Client: What surface does this nanobody cover on its target, a MarR family winged helix-turn-helix transcriptional regulator from Akkermansia muciniphila?

The target is MSKESVNIHVNNYCQLRDKQYAVYTEYARKHGLTTKELFILDIIYFAQDGCTQAGICERLSATKQTVSAAIKKFWKLGYLSFEESKTDRRIRLIRFTAAGKEYVERIIPLPRRRKTTPWRN

The starting nanobody is QVQLVETGGGLVQAGGSLRLSCVASGGVLSILRVGWFRQAPGKERDFVAGISLLTGLTYYQDSVKGRFTISRDNAKNTVYLQMNSLKPEDTAVYYCKAYLLRPSPYDDDYDVWGRGTLVTVSS

This is the structural model for those sequences.
Amino acid sequence: MSKESVNIHVNNYCQLRDKQYAVYTEYARKHGLTTKELFILDIIYFAQDGCTQAGICERLSATKQTVSAAIKKFWKLGYLSFEESKTDRRIRLIRFTAAGKEYVERIIPLPRRRKTTPWRN
Amino acid sequence: QVQLVETGGGLVQAGGSLRLSCVASGGVLSILRVGWFRQAPGKERDFVAGISLLTGLTYYQDSVKGRFTISRDNAKNTVYLQMNSLKPEDTAVYYCKAYLLRPSPYDDDYDVWGRGTLVTVSS
């Protein structure tokens, strides 16, 4: 594969990413969020084994200060709680409260398990 | 607007592997998330795996964790489900679902389903 062919593919990919990022930024704005706040909510909600601040910083390449500010904001709103990891008690996991789940589900809907069919034959 | 097409289903022996593809077309920039679901005969449609297009984060039903891997190729507008160590219990029609950006928090009609692809795992 030639250098020119590779450069064309890379440029097309970057343009697609820029357009998609702009769409996400406008979406975040409509919900009163920064783009990073939207992404932080997404990570907290979908992290199956719990979510740490360090993990959020790494995934988003964001500073501790930026991530900490967003977490504090959502915690003050009553949306987040913290618990110790079962495997390492020095690690604190971030989770949504019931109120936080309700809030984020209006913004970032989950793939749901189908609700159990009511008992009826 | 958005359309999804699943491919890659078929017959495979227990312990084998398959890769499913979900190809999206239309207004694909509005997709927030893609999920895979499956429906076994006589059963309800159940969640299998999902991927956020915001962050790339993946999540799985416990019964498939470690055996199935969801991934994406944004340049091809395709999401994959790699299924390894298949069991007869994995036999189902597999559907992909796209979750779209909602212009209003009260708008529920923005999710799109594919037509499904049959996976049969023989013992």

Consultant: It covers a largely hydrophobic helical surface, including the target's Tyr24, Phe39, Ile43 and Phe46 around the acidic Asp42, and a loop carrying Pro109. Numbering runs sequentially along each chain, without an antibody scheme. Every structure and binding outcome here is computed, not measured.

Client: Which way does affinity move with Leu57Ile/Thr58Lys in the binder's CDR2?

Consultant: Sharply upward, by prediction. Ile57 keeps leucine's contacts with the target's Ile43, Phe46 and Arg59 and adds Ala47, while Lys58 only grazes the target. Isoleucine's branching may fit this patch better, though the two changes are not separated. Both carry forward.

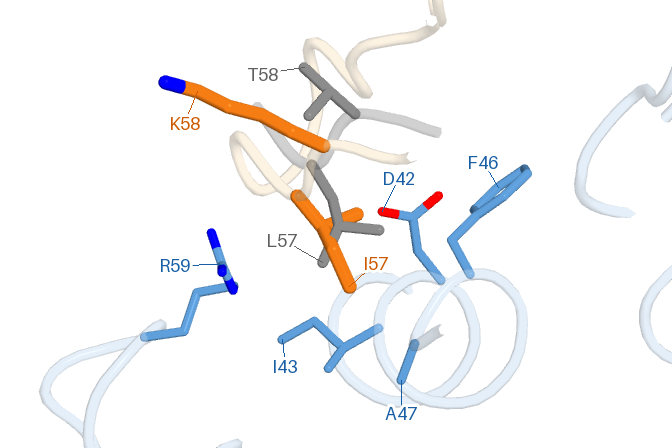
Leu57Ile/Thr58Lys near the target's Ile43, Phe46 and Ala47, with old side chains gray, new ones orange and target residues blue. Here and below, any dashes link polar atoms that lie close in one sampled model; a bond that most other predictions lack is treated as absent in the text.

Client: Does Leu54Met make a better or a worse binder?

Consultant: A better one, as modelled. This CDR2 position lies against the target's Tyr24, Leu38, Phe39 and Asp42 both before and after, so flexible methionine perhaps settles more comfortably among the same neighbors. The binder's Leu101 also reaches the target's Val23. This mutant becomes the best design so far.

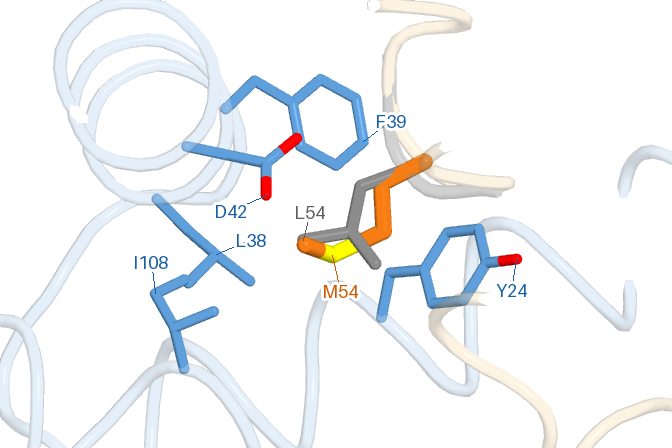
Leu54Met beside the target's Tyr24, Leu38, Phe39 and Asp42.

Client: After Ile57Leu/Tyr59Glu, does binding go down?

Consultant: Yes, predicted binding falls. In CDR2, Leu57 gives up the target's Ala47, and Glu59 keeps Phe46 and Gln48 but loses Trp119. A carboxylate is probably a poor substitute for a ring among aromatic neighbors, but either change could be responsible. Neither is kept.

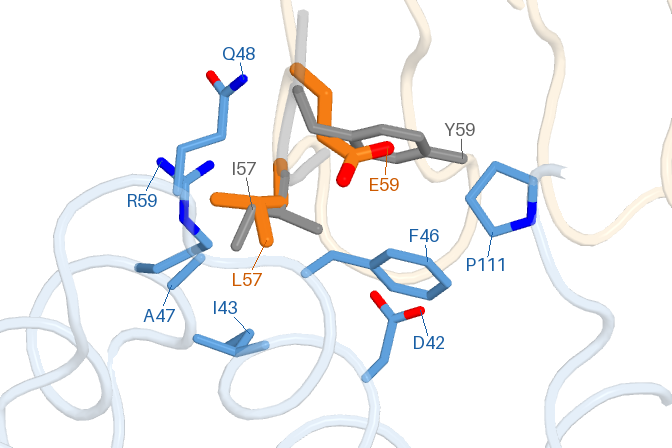
Ile57Leu/Tyr59Glu near the target's Phe46, Ala47 and Gln48.

Client: How does Leu101Met/Tyr106Ser change affinity?

Consultant: It probably leaves it unchanged, the predictions say. In CDR3, Met101 adds the target's Tyr24 to leucine's partners, Val23 and Tyr27, while Ser106 loses tyrosine's faint touch on Arg114. The binder's CDR1 trades a backbone hydrogen bond to the target's Tyr24 for one to Gln20. Gains and losses may cancel, and the pair is set aside.

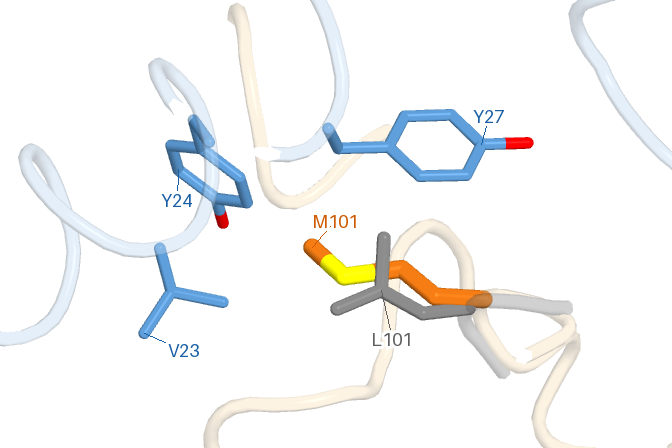
Leu101Met beside the target's Val23, Tyr24 and Tyr27.

Client: Does Arg33Tyr/Thr55Phe match, exceed or fall short of the best design so far?

Consultant: It falls far short in the prediction, with no reliable placement on the target. Beforehand, Arg33 in CDR1 rests on the target's Phe46 and hydrogen-bonds to the Pro109 backbone. Thr55 in CDR2 nestles against the target's Phe39, Asp42 and Ile43, hydrogen-bonding to Asp42. Phenylalanine cannot supply that side-chain bond, though the blame may be shared.

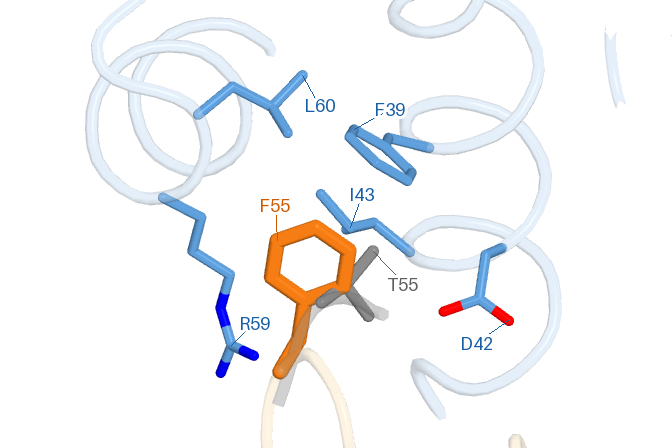
Thr55Phe with the target's Phe39, Asp42 and Ile43.

Client: How would Thr55Tyr alone change the interaction?

Consultant: It is predicted to weaken it greatly, again leaving no trustworthy pose. Tyrosine has a hydroxyl, but at the far end of a large ring. I infer that threonine's niche beside the target's Asp42 is too tight for an aromatic side chain.

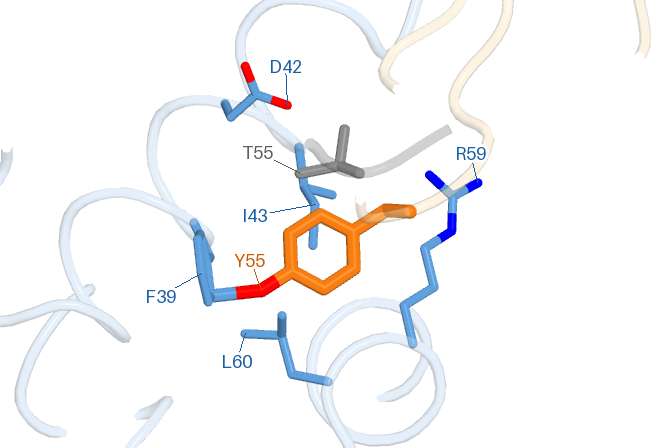
Thr55Tyr with the target's Phe39, Asp42 and Ile43.

Client: Where does affinity go with Thr55Ser/Ile57Lys?

Consultant: Steeply downward, as computed. Ser55 keeps the hydrogen bond to the target's Asp42 and the contact with Ile43, but loses Phe39. Lys57 abandons isoleucine's hydrophobic patch and just brushes the target's like-charged Arg59. The binder shifts, suggesting that the hydrogen bond cannot make up for packing lost at these two positions.

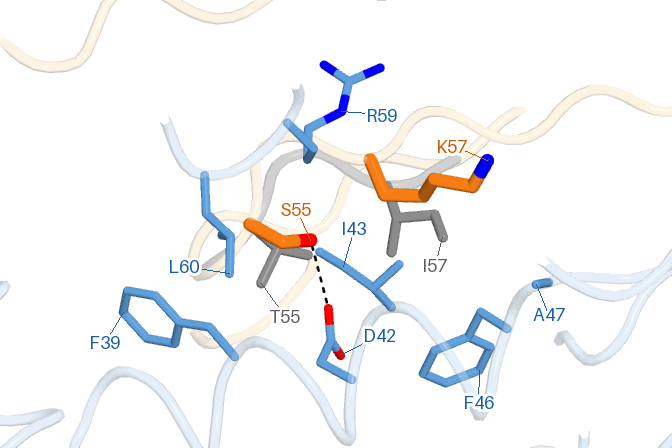
Thr55Ser/Ile57Lys near the target's Phe39, Asp42, Ile43 and Arg59.

Client: Is the binder better or worse with Arg33Leu/Thr55Ala?

Consultant: Much worse, by prediction. Ala55 retains the target's Ile43 and makes a backbone hydrogen bond to Arg59, but loses Phe39 and Asp42. Leu33 touches the target's Phe46, Leu110 and Trp119, without arginine's bond to Pro109, and the pose moves. Losing threonine's hydroxyl and methyl plausibly matters, though that change is not isolated.

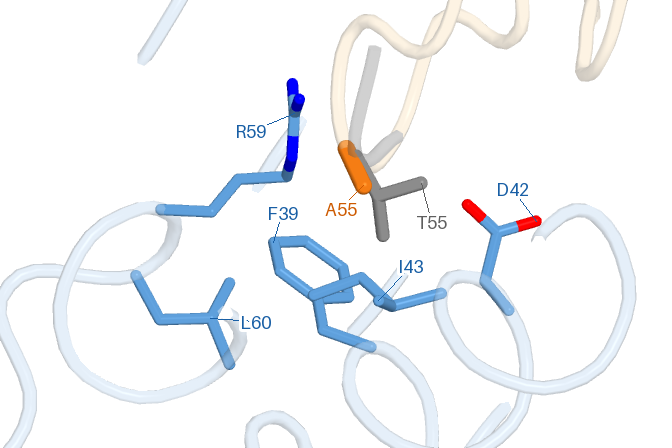
Thr55Ala with the target's Phe39, Asp42, Ile43 and Arg59.

Client: Does binding drop after Arg102Met/Asp108Trp?

Consultant: No, it is expected to stay level. In CDR3, Arg102 lies against the target's Pro109 and Asp108 skims Arg112, whereas neither replacement finds a steady partner. The pose shifts and other contacts loosen at little apparent cost, so both positions seem tolerant. The best design so far stands.

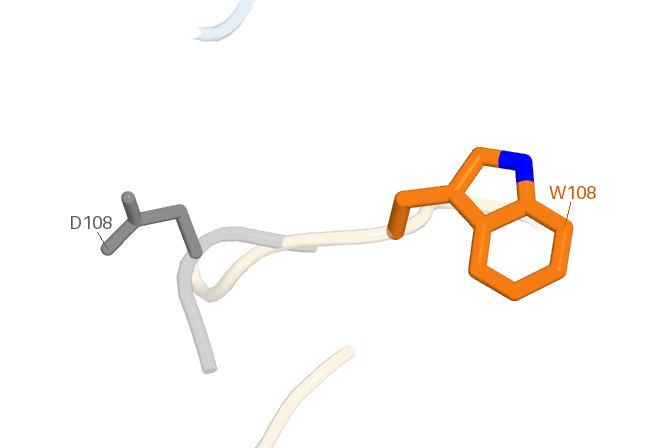
Asp108Trp, with the old binder laid onto the new pose and no target residue close enough to draw.

Client: What does Met54Val do to affinity?

Consultant: It lowers predicted affinity greatly. Valine still touches the target's Tyr24 and Phe39 but no longer Leu38 or Asp42, and the binder's Leu32 and Tyr99 lose contacts too. This site appears to need reach as well as hydrophobicity.

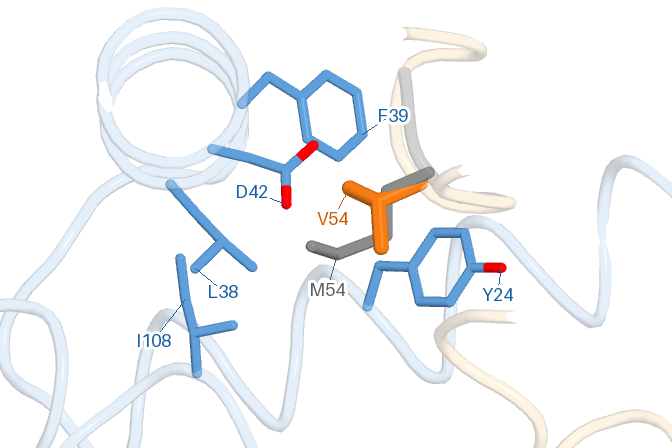
Met54Val beside the target's Tyr24, Leu38, Phe39 and Asp42.

Client: How does Arg33Ser/Asp109Ser measure up to the best design so far?

Consultant: It retains about the same modelled binding and is not adopted. Ser33 gives up the target's Phe46 and the hydrogen bond to Pro109, only grazing Pro111. The binder's position 109, in CDR3, has no steady partner either way. Arg33 therefore looks dispensable, pointing toward position 55 in the earlier mutants that changed both.

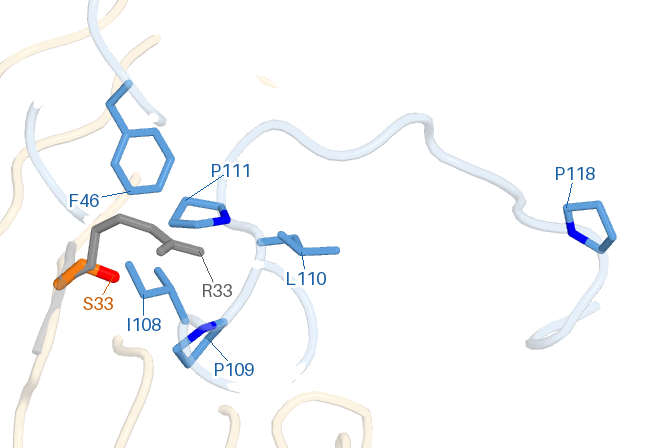
Arg33Ser near the target's Phe46, Pro109 and Pro111.

Client: Would Met54Leu/Asp111Ser strengthen or weaken the interaction?

Consultant: It would weaken it greatly, according to the prediction. Leucine touches the same target residues as methionine, the binder's Leu101 loses the target's Val23, and position 111 in CDR3 has no steady contact before or after. The direction agrees with the earlier preference for methionine, but the contacts do not explain the size, and Asp111Ser may contribute.

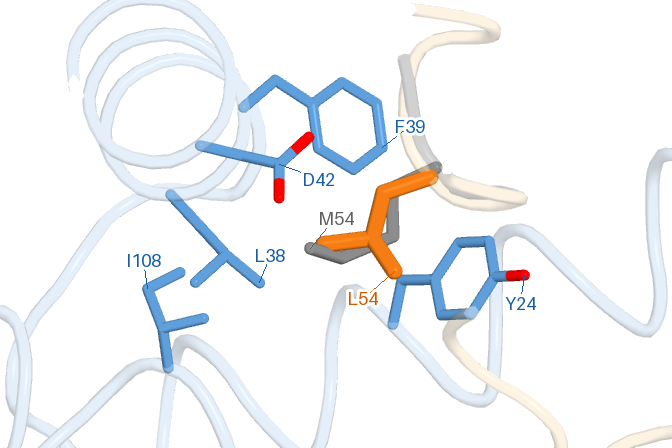
Met54Leu beside the target's Tyr24, Leu38, Phe39 and Asp42.

Client: In which direction does Tyr106Glu/Asp108Trp move affinity?

Consultant: Nowhere; predicted affinity stays put. The original CDR3 residues only brush the target's Arg114 and Arg112, and their replacements make no lasting contact. Glutamate near arginines evidently does not guarantee a salt bridge. Neither change carries forward.

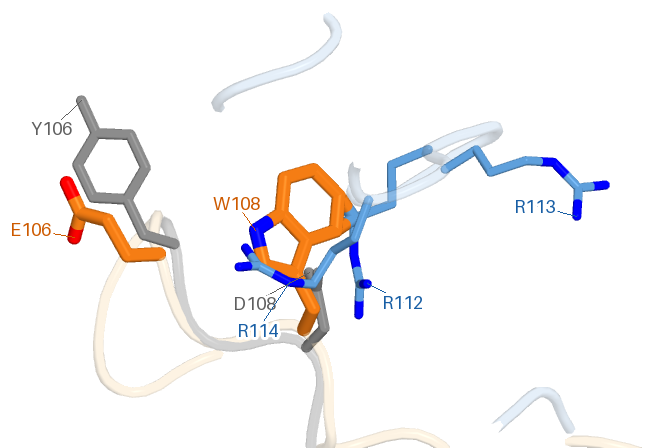
Tyr106Glu/Asp108Trp near the target's Arg112, Arg113 and Arg114.

Client: Does Leu32Lys give a better or a worse binder?

Consultant: A worse one, as computed. Leu32 in CDR1 sits against the target's Tyr24, Tyr27 and Pro109, which lysine only skims. The binder's Tyr99 and Arg102 also lose the target's Pro109. A charged side chain probably disrupts this hydrophobic cluster.

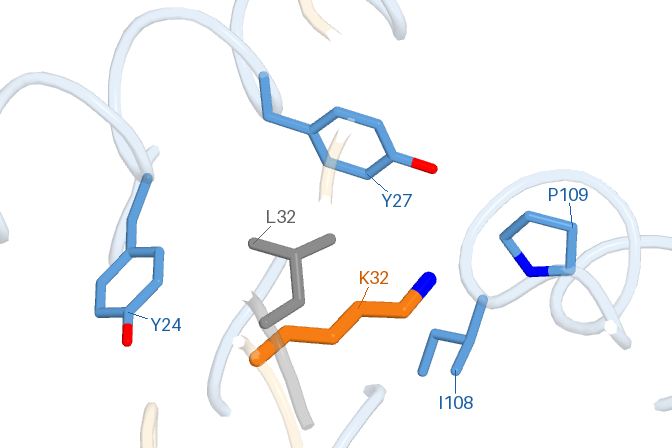
Leu32Lys among the target's Tyr24, Tyr27, Ile108 and Pro109.

Client: With Leu53Gly/Asp109Tyr, is binding reduced?

Consultant: No, it holds level in the prediction. Leu53 in CDR2 hardly touches the target's Tyr24, and glycine hydrogen-bonds to it through the backbone, needing no side chain. The binder shifts, its Tyr109 gaining the target's Pro109 as its Arg102 loses it. The exchange brings no clear benefit and is not kept.

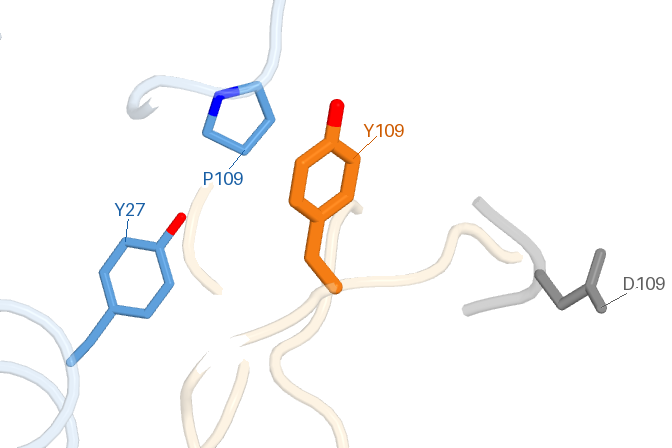
Asp109Tyr near the target's Tyr27 and Pro109, with the old binder laid onto the new pose.

Client: How is affinity affected by Lys58Thr/Leu101Met?

Consultant: Predicted affinity rises, and both changes carry forward. Position 58 stays at the fringe, while Met101 again adds the target's Tyr24 to Val23 and Tyr27. The binder's Leu29 gains the target's Val23 and a backbone hydrogen bond to Gln20, as its Ile31 loses one to Tyr24. These contacts also appear with Leu101Met/Tyr106Ser, which is neutral, so either Tyr106Ser masks a benefit there or restoring Thr58 helps here.

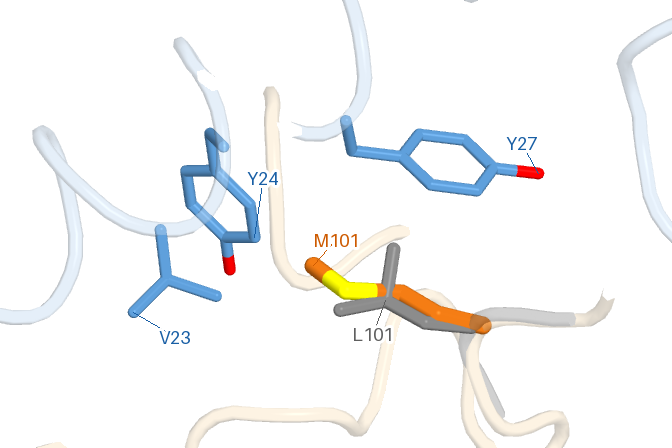
Leu101Met beside the target's Val23, Tyr24 and Tyr27.

Client: Does Ser52Glu/Met101Val equal, beat or trail the best design so far?

Consultant: It trails far behind in the prediction, with no dependable pose. Ser52 in CDR2 hydrogen-bonds to the target's Asp42, which glutamate would likely repel. Valine may also be too short for methionine's contacts with the target's Val23, Tyr24 and Tyr27. Their effects cannot be separated.

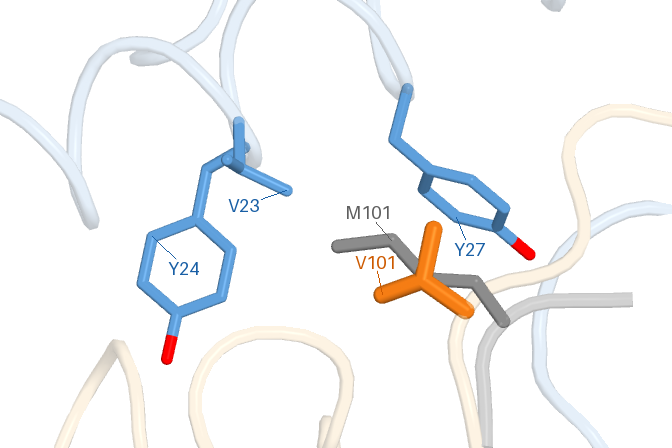
Met101Val near the target's Val23, Tyr24 and Tyr27, with the mutant laid onto the earlier design's pose.

Client: Which design comes out best overall?

Consultant: The one carrying Leu54Met/Leu57Ile/Leu101Met, with position 58 back to threonine. It is predicted to bind far better than the start, with a confidently modelled interface.

Its sequence is QVQLVETGGGLVQAGGSLRLSCVASGGVLSILRVGWFRQAPGKERDFVAGISLMTGITYYQDSVKGRFTISRDNAKNTVYLQMNSLKPEDTAVYYCKAYLMRPSPYDDDYDVWGRGTLVTVSS

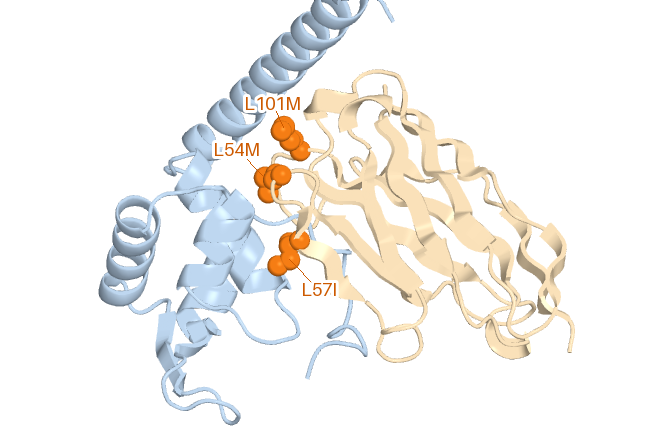
The whole final complex, with the target pale blue, the binder pale orange and side chains that differ from the start as orange spheres.

Client: What does this target want from a binder?

Consultant: The predictions favor a closely fitting CDR2: small hydroxyl side chains, Ser52 and Thr55, bonding to the target's Asp42; a long, flexible Met54 reaching the target's Leu38 and Phe39; and Ile57 and Tyr59 around the target's Phe46. Beside these, they favor hydrophobic side chains at the binder's 32 and 101, leucine and tentatively methionine, against the target's Tyr24 and Tyr27.

The binder's 33, 53, 102, 106, 108 and 109 appear tolerant, though tried only in pairs. The predictions argue against a ring at the binder's 55, a short side chain at 54 and lysine at 32. Less certainly, since other changes accompany them, they also disfavor shrinking 55 or 101 and placing charge at 52, 57 or 59.